Designing a minibinder for ribosomal protein bL21

The target is large ribosomal subunit protein bL21 from the FCB group.

Target sequence: MYAIIKTGGTQFRVEQGMKLLVPHLAGEEGASHVFEDVLLVAKDDKVVVGHPFIEGIQVSAKIIEQSKGAKVVIFKRKRRKGYQRKTGHRQLQTWVQIEKIAKV

Starting binder sequence: QSSSSELAFLMKIFKEAFKQIFGDAGEEPEKELKAFLEAFKKGDDEKARKLLEELLEKNKGKYASEDQVELFLTLFEMMVEAKRRQ

In silico complex, binder last:
């Protein structure tokens, strides 16, 4: 069973039990979080596609760890000449563990 | 754990999602889908990507939202990865 969600402006493939690093989510370690922006769910031979999001479905997760550290540095493709002497910028990110994909 | 089963399943997901979004768009998108899938099956992932992007750009805003365009590109990347695991 797969789902594709959108969080923090990015789409992620999710499955039950999967660990995923996403843009920052508020909450402490062990807290529950619910992803509601679900674009697609595939289970067995059935596929449901949202327009653009599927109503009445949620992906539940548990916050594992808040991370300050994953620098996103785009040196070779997005650097502008003379602009980017900085080594990048910090993005706040959160490790989550996907618990289930379910209808509400 | 067969990656050919995963690829077949992902291709089914792609085709069904395409039908749900473009099913009322006439015959042109269906022709373009066939060309895309043929290039992908032949192993020409670069040609397949190009064909998919052209199809999506033609239909952006009319039949597919920006989120749905990104969805198809995400599914394509999953298909490419599944093919590499074969």
């Amino acid at each position: 069973m797969y789902a594709i969600i959108k969080t923090g402006g990015t789409q992620f493939r999710v499955e039950q039990g999967m660990k995923l690093l996403v843009p920052h989510l508020a909450g402490e370690e062990g807290a529950s979080h619910v992803f509601e922006d679900v674009l697609l769910v595939a289970k067995d031979d059935k596929v449901v596609v949202g327009h653009p999001f599927i109503e009445g479905i949620q992906v539940s997760a548990k916050i594992i760890e808040q991370s300050k550290g994953a620098k996103v540095v785009i040196f070779k493709r997005k650097r502008r000449k003379g602009y980017q002497r900085k080594t990048g910028h910090r993005q706040l990110q959160t490790w989550v563990q996907i618990e289930k994909i379910a209808k509400v | 754990q067969s990656s050919s089963s995963e690829l077949a399943f992902l291709m089914k997901i792609f085709k069904e999602a395409f039908k749900q979004i473009f099913g009322d768009a006439g015959e042109e998108p269906e022709k373009e889908l066939k060309a895309f899938l043929e290039a992908f099956k032949k192993g020409d992932d670069e040609k397949a990507r190009k064909l998919l992007e052209e199809l999506l750009e033609k239909n952006k805003g009319k039949y597919a939202s920006e989120d749905q365009v990104e969805l198809f590109l995400t599914l394509f990347e999953m298909m490419v990865e599944a093919k590499r695991r074969q």

All structures and outcomes below come from computation, so each verdict is a prediction and not a measurement of affinity.

1. What happens when the starting binder takes F9H and I13V in helix 1, and Q68H in helix 4? The round is predicted to be strongly beneficial, and this design becomes the parent. F9 only grazed the target, whereas H9 lies against target Y2 and hydrogen-bonds to it. V13 keeps target L40 and V47 but gives up A42. H68 preserves a hydrogen bond to the target's G50 backbone and contact with P52, and adds H51. Histidine's combination of a flat ring and polar nitrogens may suit both sites, though no change is tested alone.

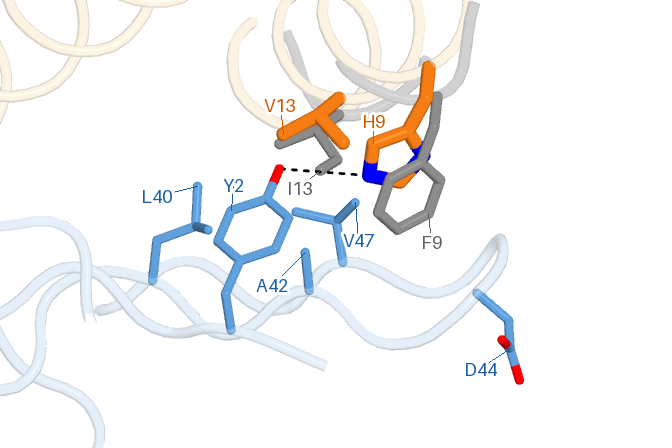
I13V and F9H near target Y2, L40 and V47, with old side chains gray, new ones orange and target residues blue. The close-ups each come from a single predicted structure, whose polar contacts are dashed; some don't hold up in repeat predictions, and the text doesn't count them.

2. How does the parent respond to H68F, E70W, L71H and T74W, all in helix 4? The predicted effect is strongly deleterious. The pose shifts, and the hydrogen bonds from binder positions 9, 67, 68 and 74 to target Y2, Q11 and G50 disappear. H71 bonds to target Y2 but loses the leucine's contact with L39. The three large aromatics all find contacts, yet their bulk plausibly displaces the helix.

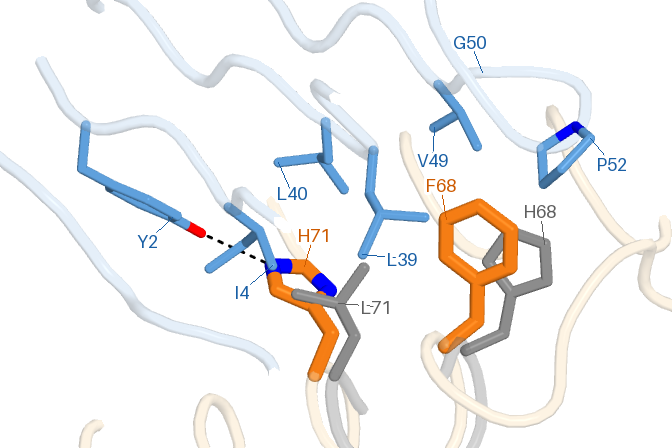
L71H and H68F near target Y2, L39, L40 and P52, with the old binder laid onto the new pose.

3. What about H9M in helix 1, with L71K and M78L in helix 4? This set is predicted to be highly deleterious, and the binder cannot be placed reliably. In the parent, L71 rests on the target's hydrophobic I4, L39 and L40, where a charged lysine would probably be costly. Methionine also cannot reproduce H9's hydrogen bond.

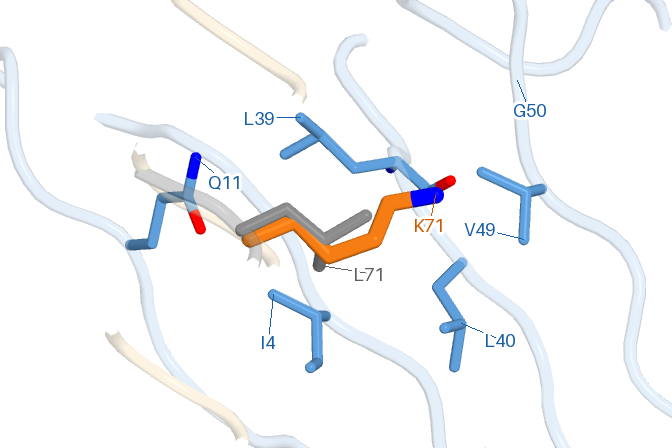
L71K near target I4, L39 and L40, with the variant laid onto the parent's pose.

4. Do V13H in helix 1, K41E in helix 2 and A82T in helix 4 make a difference? They are predicted to be neutral, so the parent stays. H13 gives up target L40 but hydrogen-bonds to Y2 and the D44 backbone, while binder H9 loses its own bond to Y2. One histidine seems to stand in for the other. Binder positions 41 and 82 make no lasting target contact before or after.

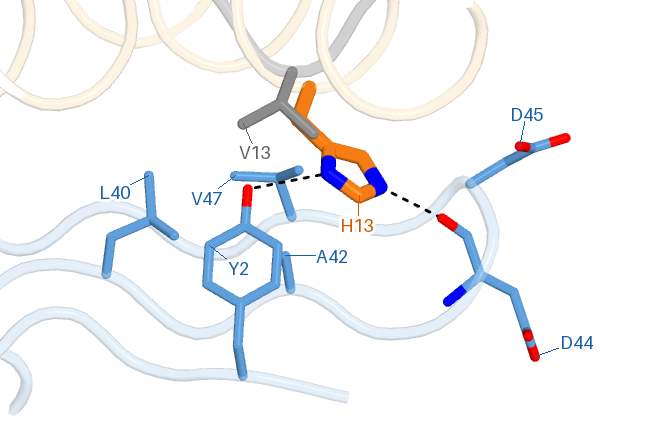
V13H near target Y2, L40, D44 and V47.

5. Where do V13I and E16N in helix 1, plus S65L in a loop, leave the design? The prediction is again neutral. I13 trades target L40 for A42 and D45, and N16 exchanges contact with V47 for a bond to the D45 backbone. L65 settles against target P52 as binder H68 loses touch with H51 and P52. These gains and losses may simply cancel.

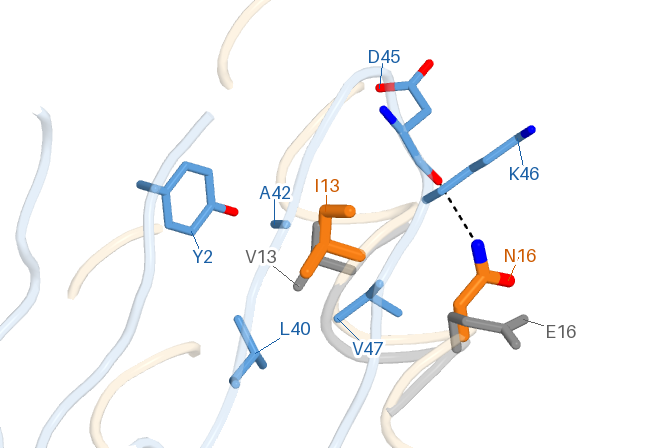
V13I and E16N near target L40, A42, D45 and V47.

6. What follows from E16K, A17M and I21D in helix 1, with T74D in helix 4? A strongly deleterious effect is predicted. K16 still touches target V47 and M17 reaches V49, but D21 abandons V49, and binder Q20 loses its bond to the V47 backbone. D74 drops the threonine's hydrogen bond to target Q11. Aspartate probably replaces neither residue well, although the longer M17 could also disturb the fit.

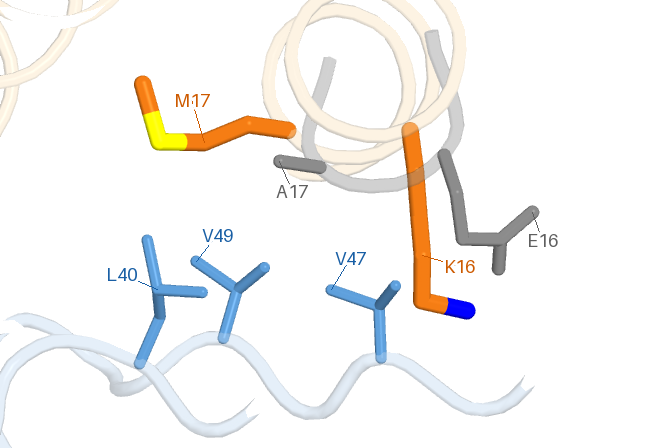
E16K and A17M near target L40, V47 and V49.

7. How do E16A in helix 1, L56A in helix 3 and M78L in helix 4 fare? Together they are predicted to be neutral. Even the small A16 touches target V47, and binder position 56 stays out of the interface. L78 keeps target R13 while losing Y2. Neither the glutamate's charge nor the methionine's reach appears essential.

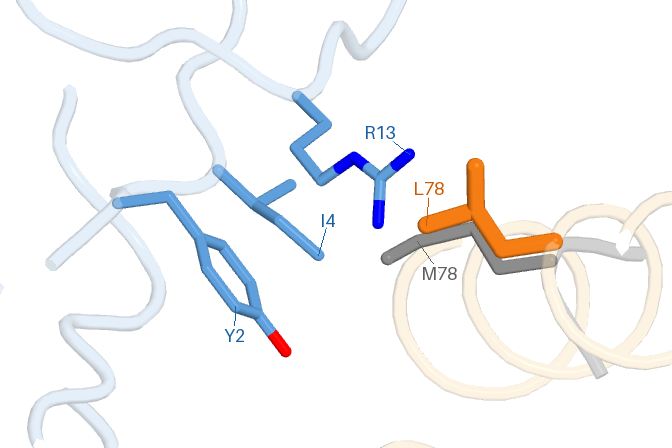
M78L near target Y2, I4 and R13.

8. Suppose M78L comes instead with H9F and K12R in helix 1: what then? This combination is predicted to be deleterious. F9 touches target Y2 and A42 but cannot hydrogen-bond, and R12 fails to keep the lysine's salt bridge to target D45. Since M78L was tolerated in round 7, suspicion falls on helix 1, without separating its two changes.

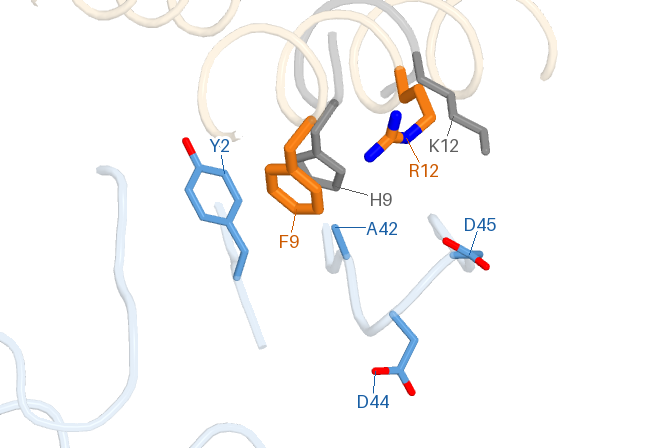
H9F and K12R near target Y2, A42 and D45.

9. What is the effect of E16D in helix 1, alongside H68N and L75D in helix 4? It is predicted to be severely deleterious, leaving no trustworthy model of the complex. The parent's L75 covers target I4 and L40, so aspartate would bring a charge onto a hydrophobic surface. N68 also lacks the ring that met target H51 and P52. Either could contribute.

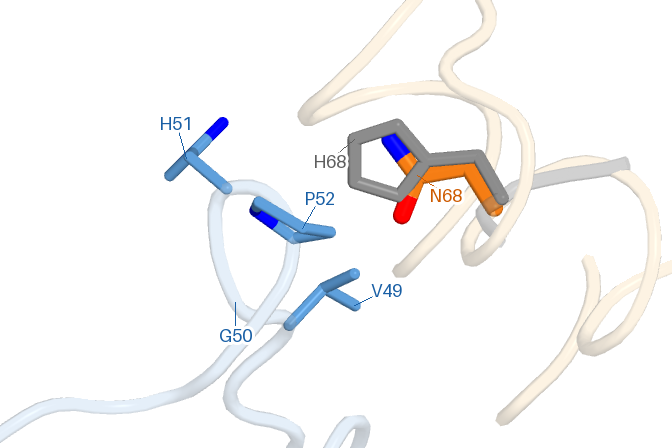
H68N near target G50, H51 and P52, with the variant laid onto the parent's pose.

10. How does helix 4 handle D67N, L71V, T74V and M78Q? The result is predicted to be deleterious. N67 turns a salt bridge with target K6 into a hydrogen bond. The shorter V71 keeps target L39 and L40 but loses I4, which V74 now touches. Positions 67, 71 and 74 all lose their hydrogen bonds to target Q11. New bonds, including binder Q78 to target R13 and binder E70 to target Q11, apparently do not compensate.

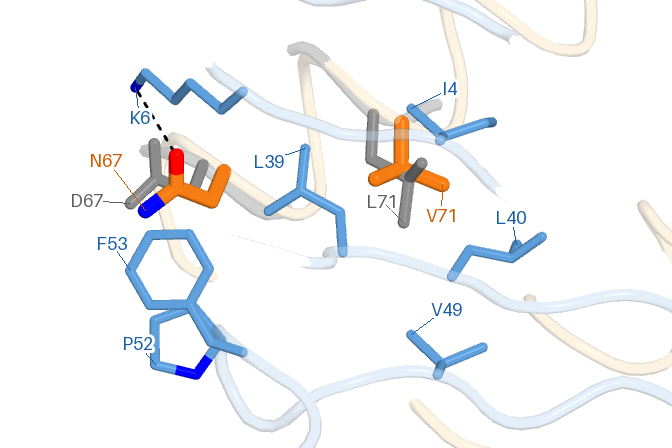
D67N and L71V near target I4, K6, L39 and L40.

11. What comes of E6K and H9F in helix 1, S65G in a loop and E70D in helix 4? The prediction is deleterious. Binder positions 6, 65 and 70 had only glancing contacts to lose, while F9 again touches target Y2 without bonding to it. The echo of round 8 suggests that this hydrogen bond matters, though K6 also puts a positive charge where glutamate lay near target R13.

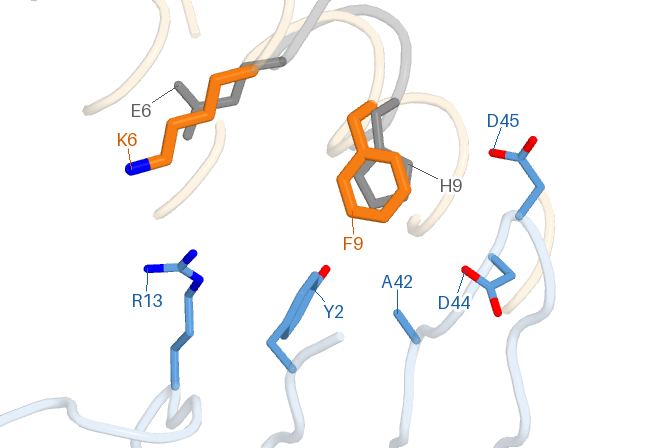
H9F and E6K near target Y2 and R13.

12. And E6H, E16K and A17M in helix 1, combined with L71F in helix 4? These are predicted to be strongly deleterious, and no dependable pose emerges. Phenylalanine is hydrophobic but may be too bulky for the leucine's place on target I4, L39 and L40. However, E16K and A17M also appeared in round 6, so L71F cannot be singled out.

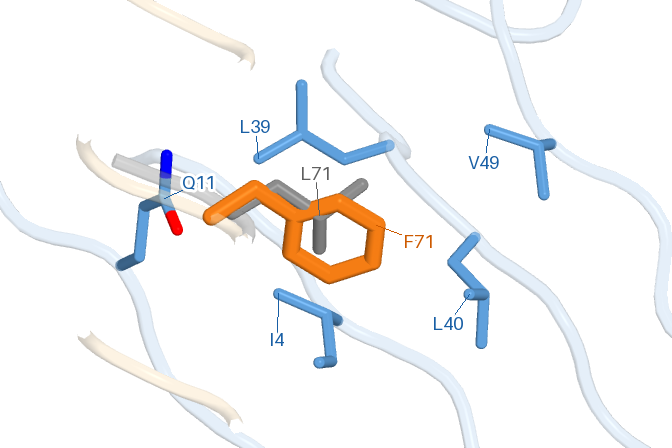
L71F near target I4, L39 and L40, with the variant laid onto the parent's pose.

13. What do S5E and K12L in helix 1 do together with E70D and M78L in helix 4? They are predicted to be beneficial, and all four pass into the new parent. L12 rests against target D45 in place of a salt bridge, L78 keeps R13 but not Y2, D70 only brushes Q11, and E5 makes no lasting contact. The contacts do not explain the gain, but they suggest that the D45 salt bridge is dispensable.

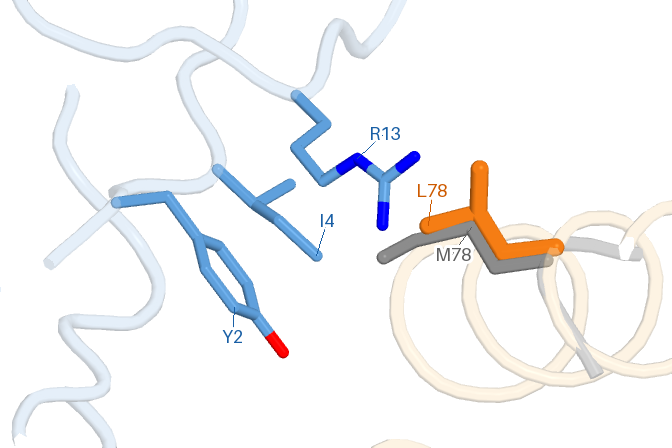
M78L near target Y2, I4 and R13.

14. How does this parent take S4K, E5A and V13I in helix 1, with E30K in helix 2? The changes are predicted to be neutral and are not kept. Binder positions 4, 5 and 30 lie outside the interface. I13 again swaps target L40 for A42 and D45. With round 5, this hints that the histidines mattered more than I13V in round 1.

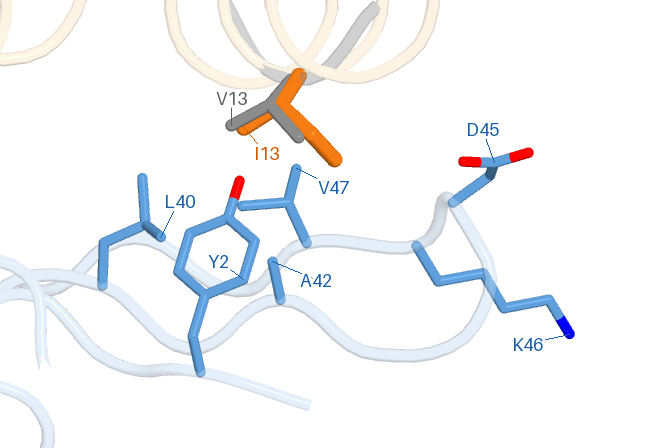
V13I near target L40, A42, D45 and V47.

15. What results from L10M and L12I in helix 1, and D67E and L71T in helix 4? A deleterious outcome is predicted. M10 and I12 contact the target much as before, and E67 keeps the salt bridge to target K6 while adding L39 and F53. T71 gains a hydrogen bond to target Q11 but loses I4, L39 and L40. Giving up that hydrophobic contact is the likeliest cost.

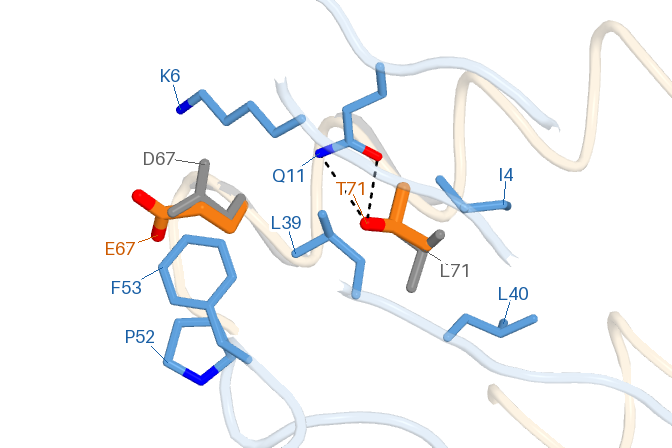
D67E and L71T near target I4, K6, Q11, L39 and L40.

16. How about L12V and Q20Y in helix 1, plus L71E in helix 4? The round is predicted to be highly deleterious, with no credible placement of the binder. Glutamate, like lysine earlier, would put a charge on the target's hydrophobic patch. Tyrosine also lacks the amide with which Q20 bonds to the backbone of target V47 and V49.

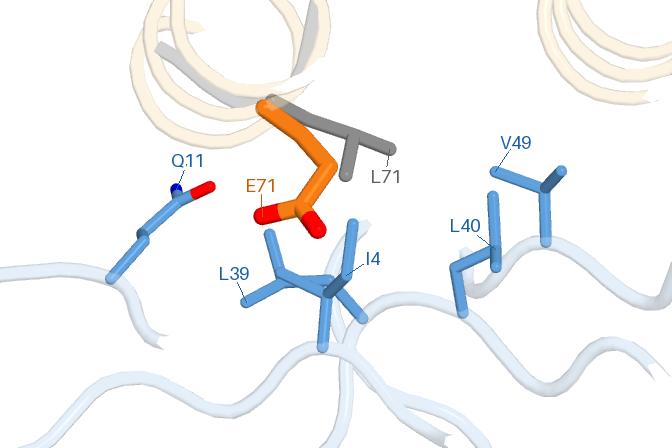
L71E near target I4, L39 and L40, with the variant laid onto the parent's pose.

17. What do H9Y and I21V in helix 1 bring, along with D70E and L75F in helix 4? Their predicted effect is strongly deleterious. Y9 still touches target Y2 but bonds to the D44 backbone instead, and the shorter V21 hardly reaches V49. E70 meets target Q11, and F75 spreads from I4 onto Y2 and L40. Meanwhile binder L12 and H68 lose target D45 and H51, respectively, so the larger rings may unsettle the fit.

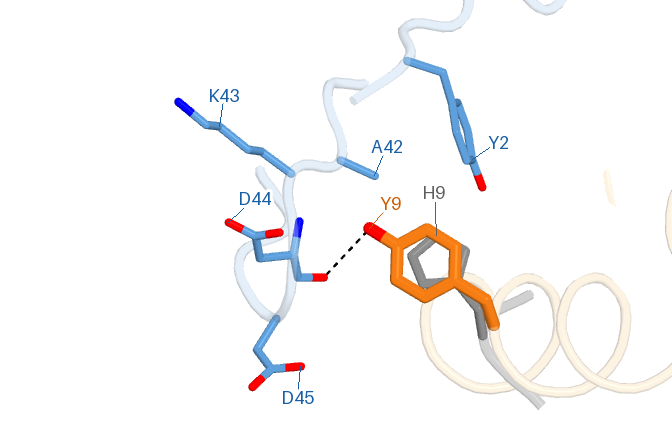
H9Y near target Y2, A42 and D44.

18. What happens with V13F and A17L in helix 1, and D67S and L78A in helix 4? The set is predicted to be strongly deleterious, and the pose becomes uncertain. Larger residues at binder positions 13 and 17 may crowd target L40, V47 and V49. S67 cannot form the salt bridge to target K6, and A78 probably falls short of R13.

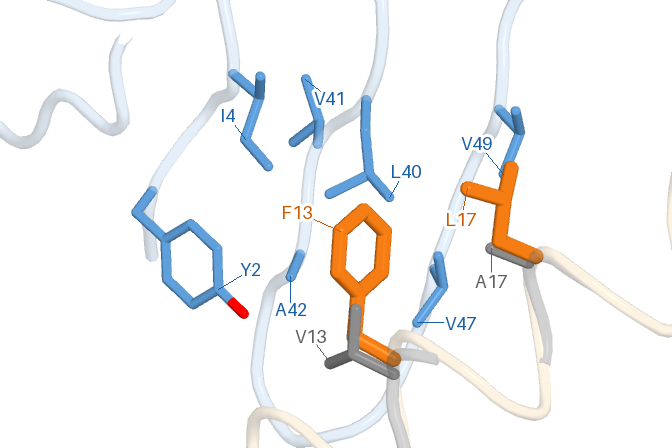
V13F and A17L near target L40, V47 and V49, with the variant laid onto the parent's pose.

The best design comes from round 13 and carries S5E, F9H, K12L, I13V, Q68H, E70D and M78L. Its predicted interface is confident and much better than the starting one.

Final binder sequence: QSSSEELAHLMLVFKEAFKQIFGDAGEEPEKELKAFLEAFKKGDDEKARKLLEELLEKNKGKYASEDHVDLFLTLFELMVEAKRRQ

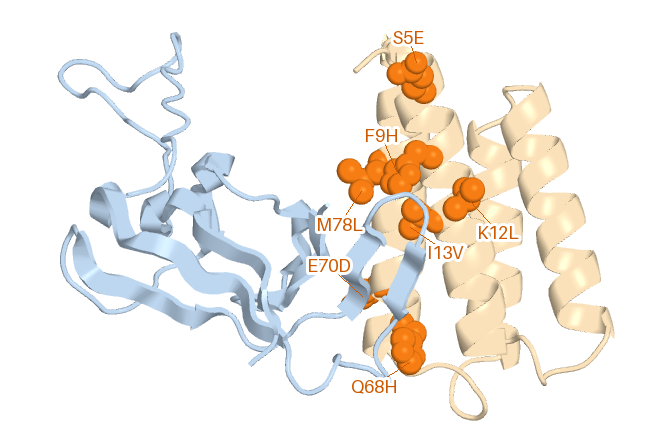
The final complex, with the target pale blue, the binder pale orange and side chains that differ from the start as orange spheres.

The predictions favor a binder that covers the target's hydrophobic strand residues with helices 1 and 4, although changes always came in groups and individual preferences are inferred. Binder L71 suits target I4, L39 and L40, and every round replacing it was deleterious. Binder L75 adds cover on target I4, V13 meets L40 and V47, and I21 meets V49. Medium-sized aliphatic side chains fit these sites, with isoleucine or histidine also tolerated at position 13.

Around this core, the models favor specific polar partners: binder H9 for target Y2, Q20 for the V47 and V49 backbone, an acid at 67 for K6, T74 for Q11, and H68 for the G50 backbone, H51 and P52. Binder L12 suffices beside target D45. In the final model, target R13 touches binder L78 and forms a salt bridge with E6, though binder R85 leaves a like charge nearby.

The predictions argue against charges at binder positions 21, 71 and 75, extra bulk at 17 or along the contact face of helix 4, and giving up the hydrogen bond to target Y2.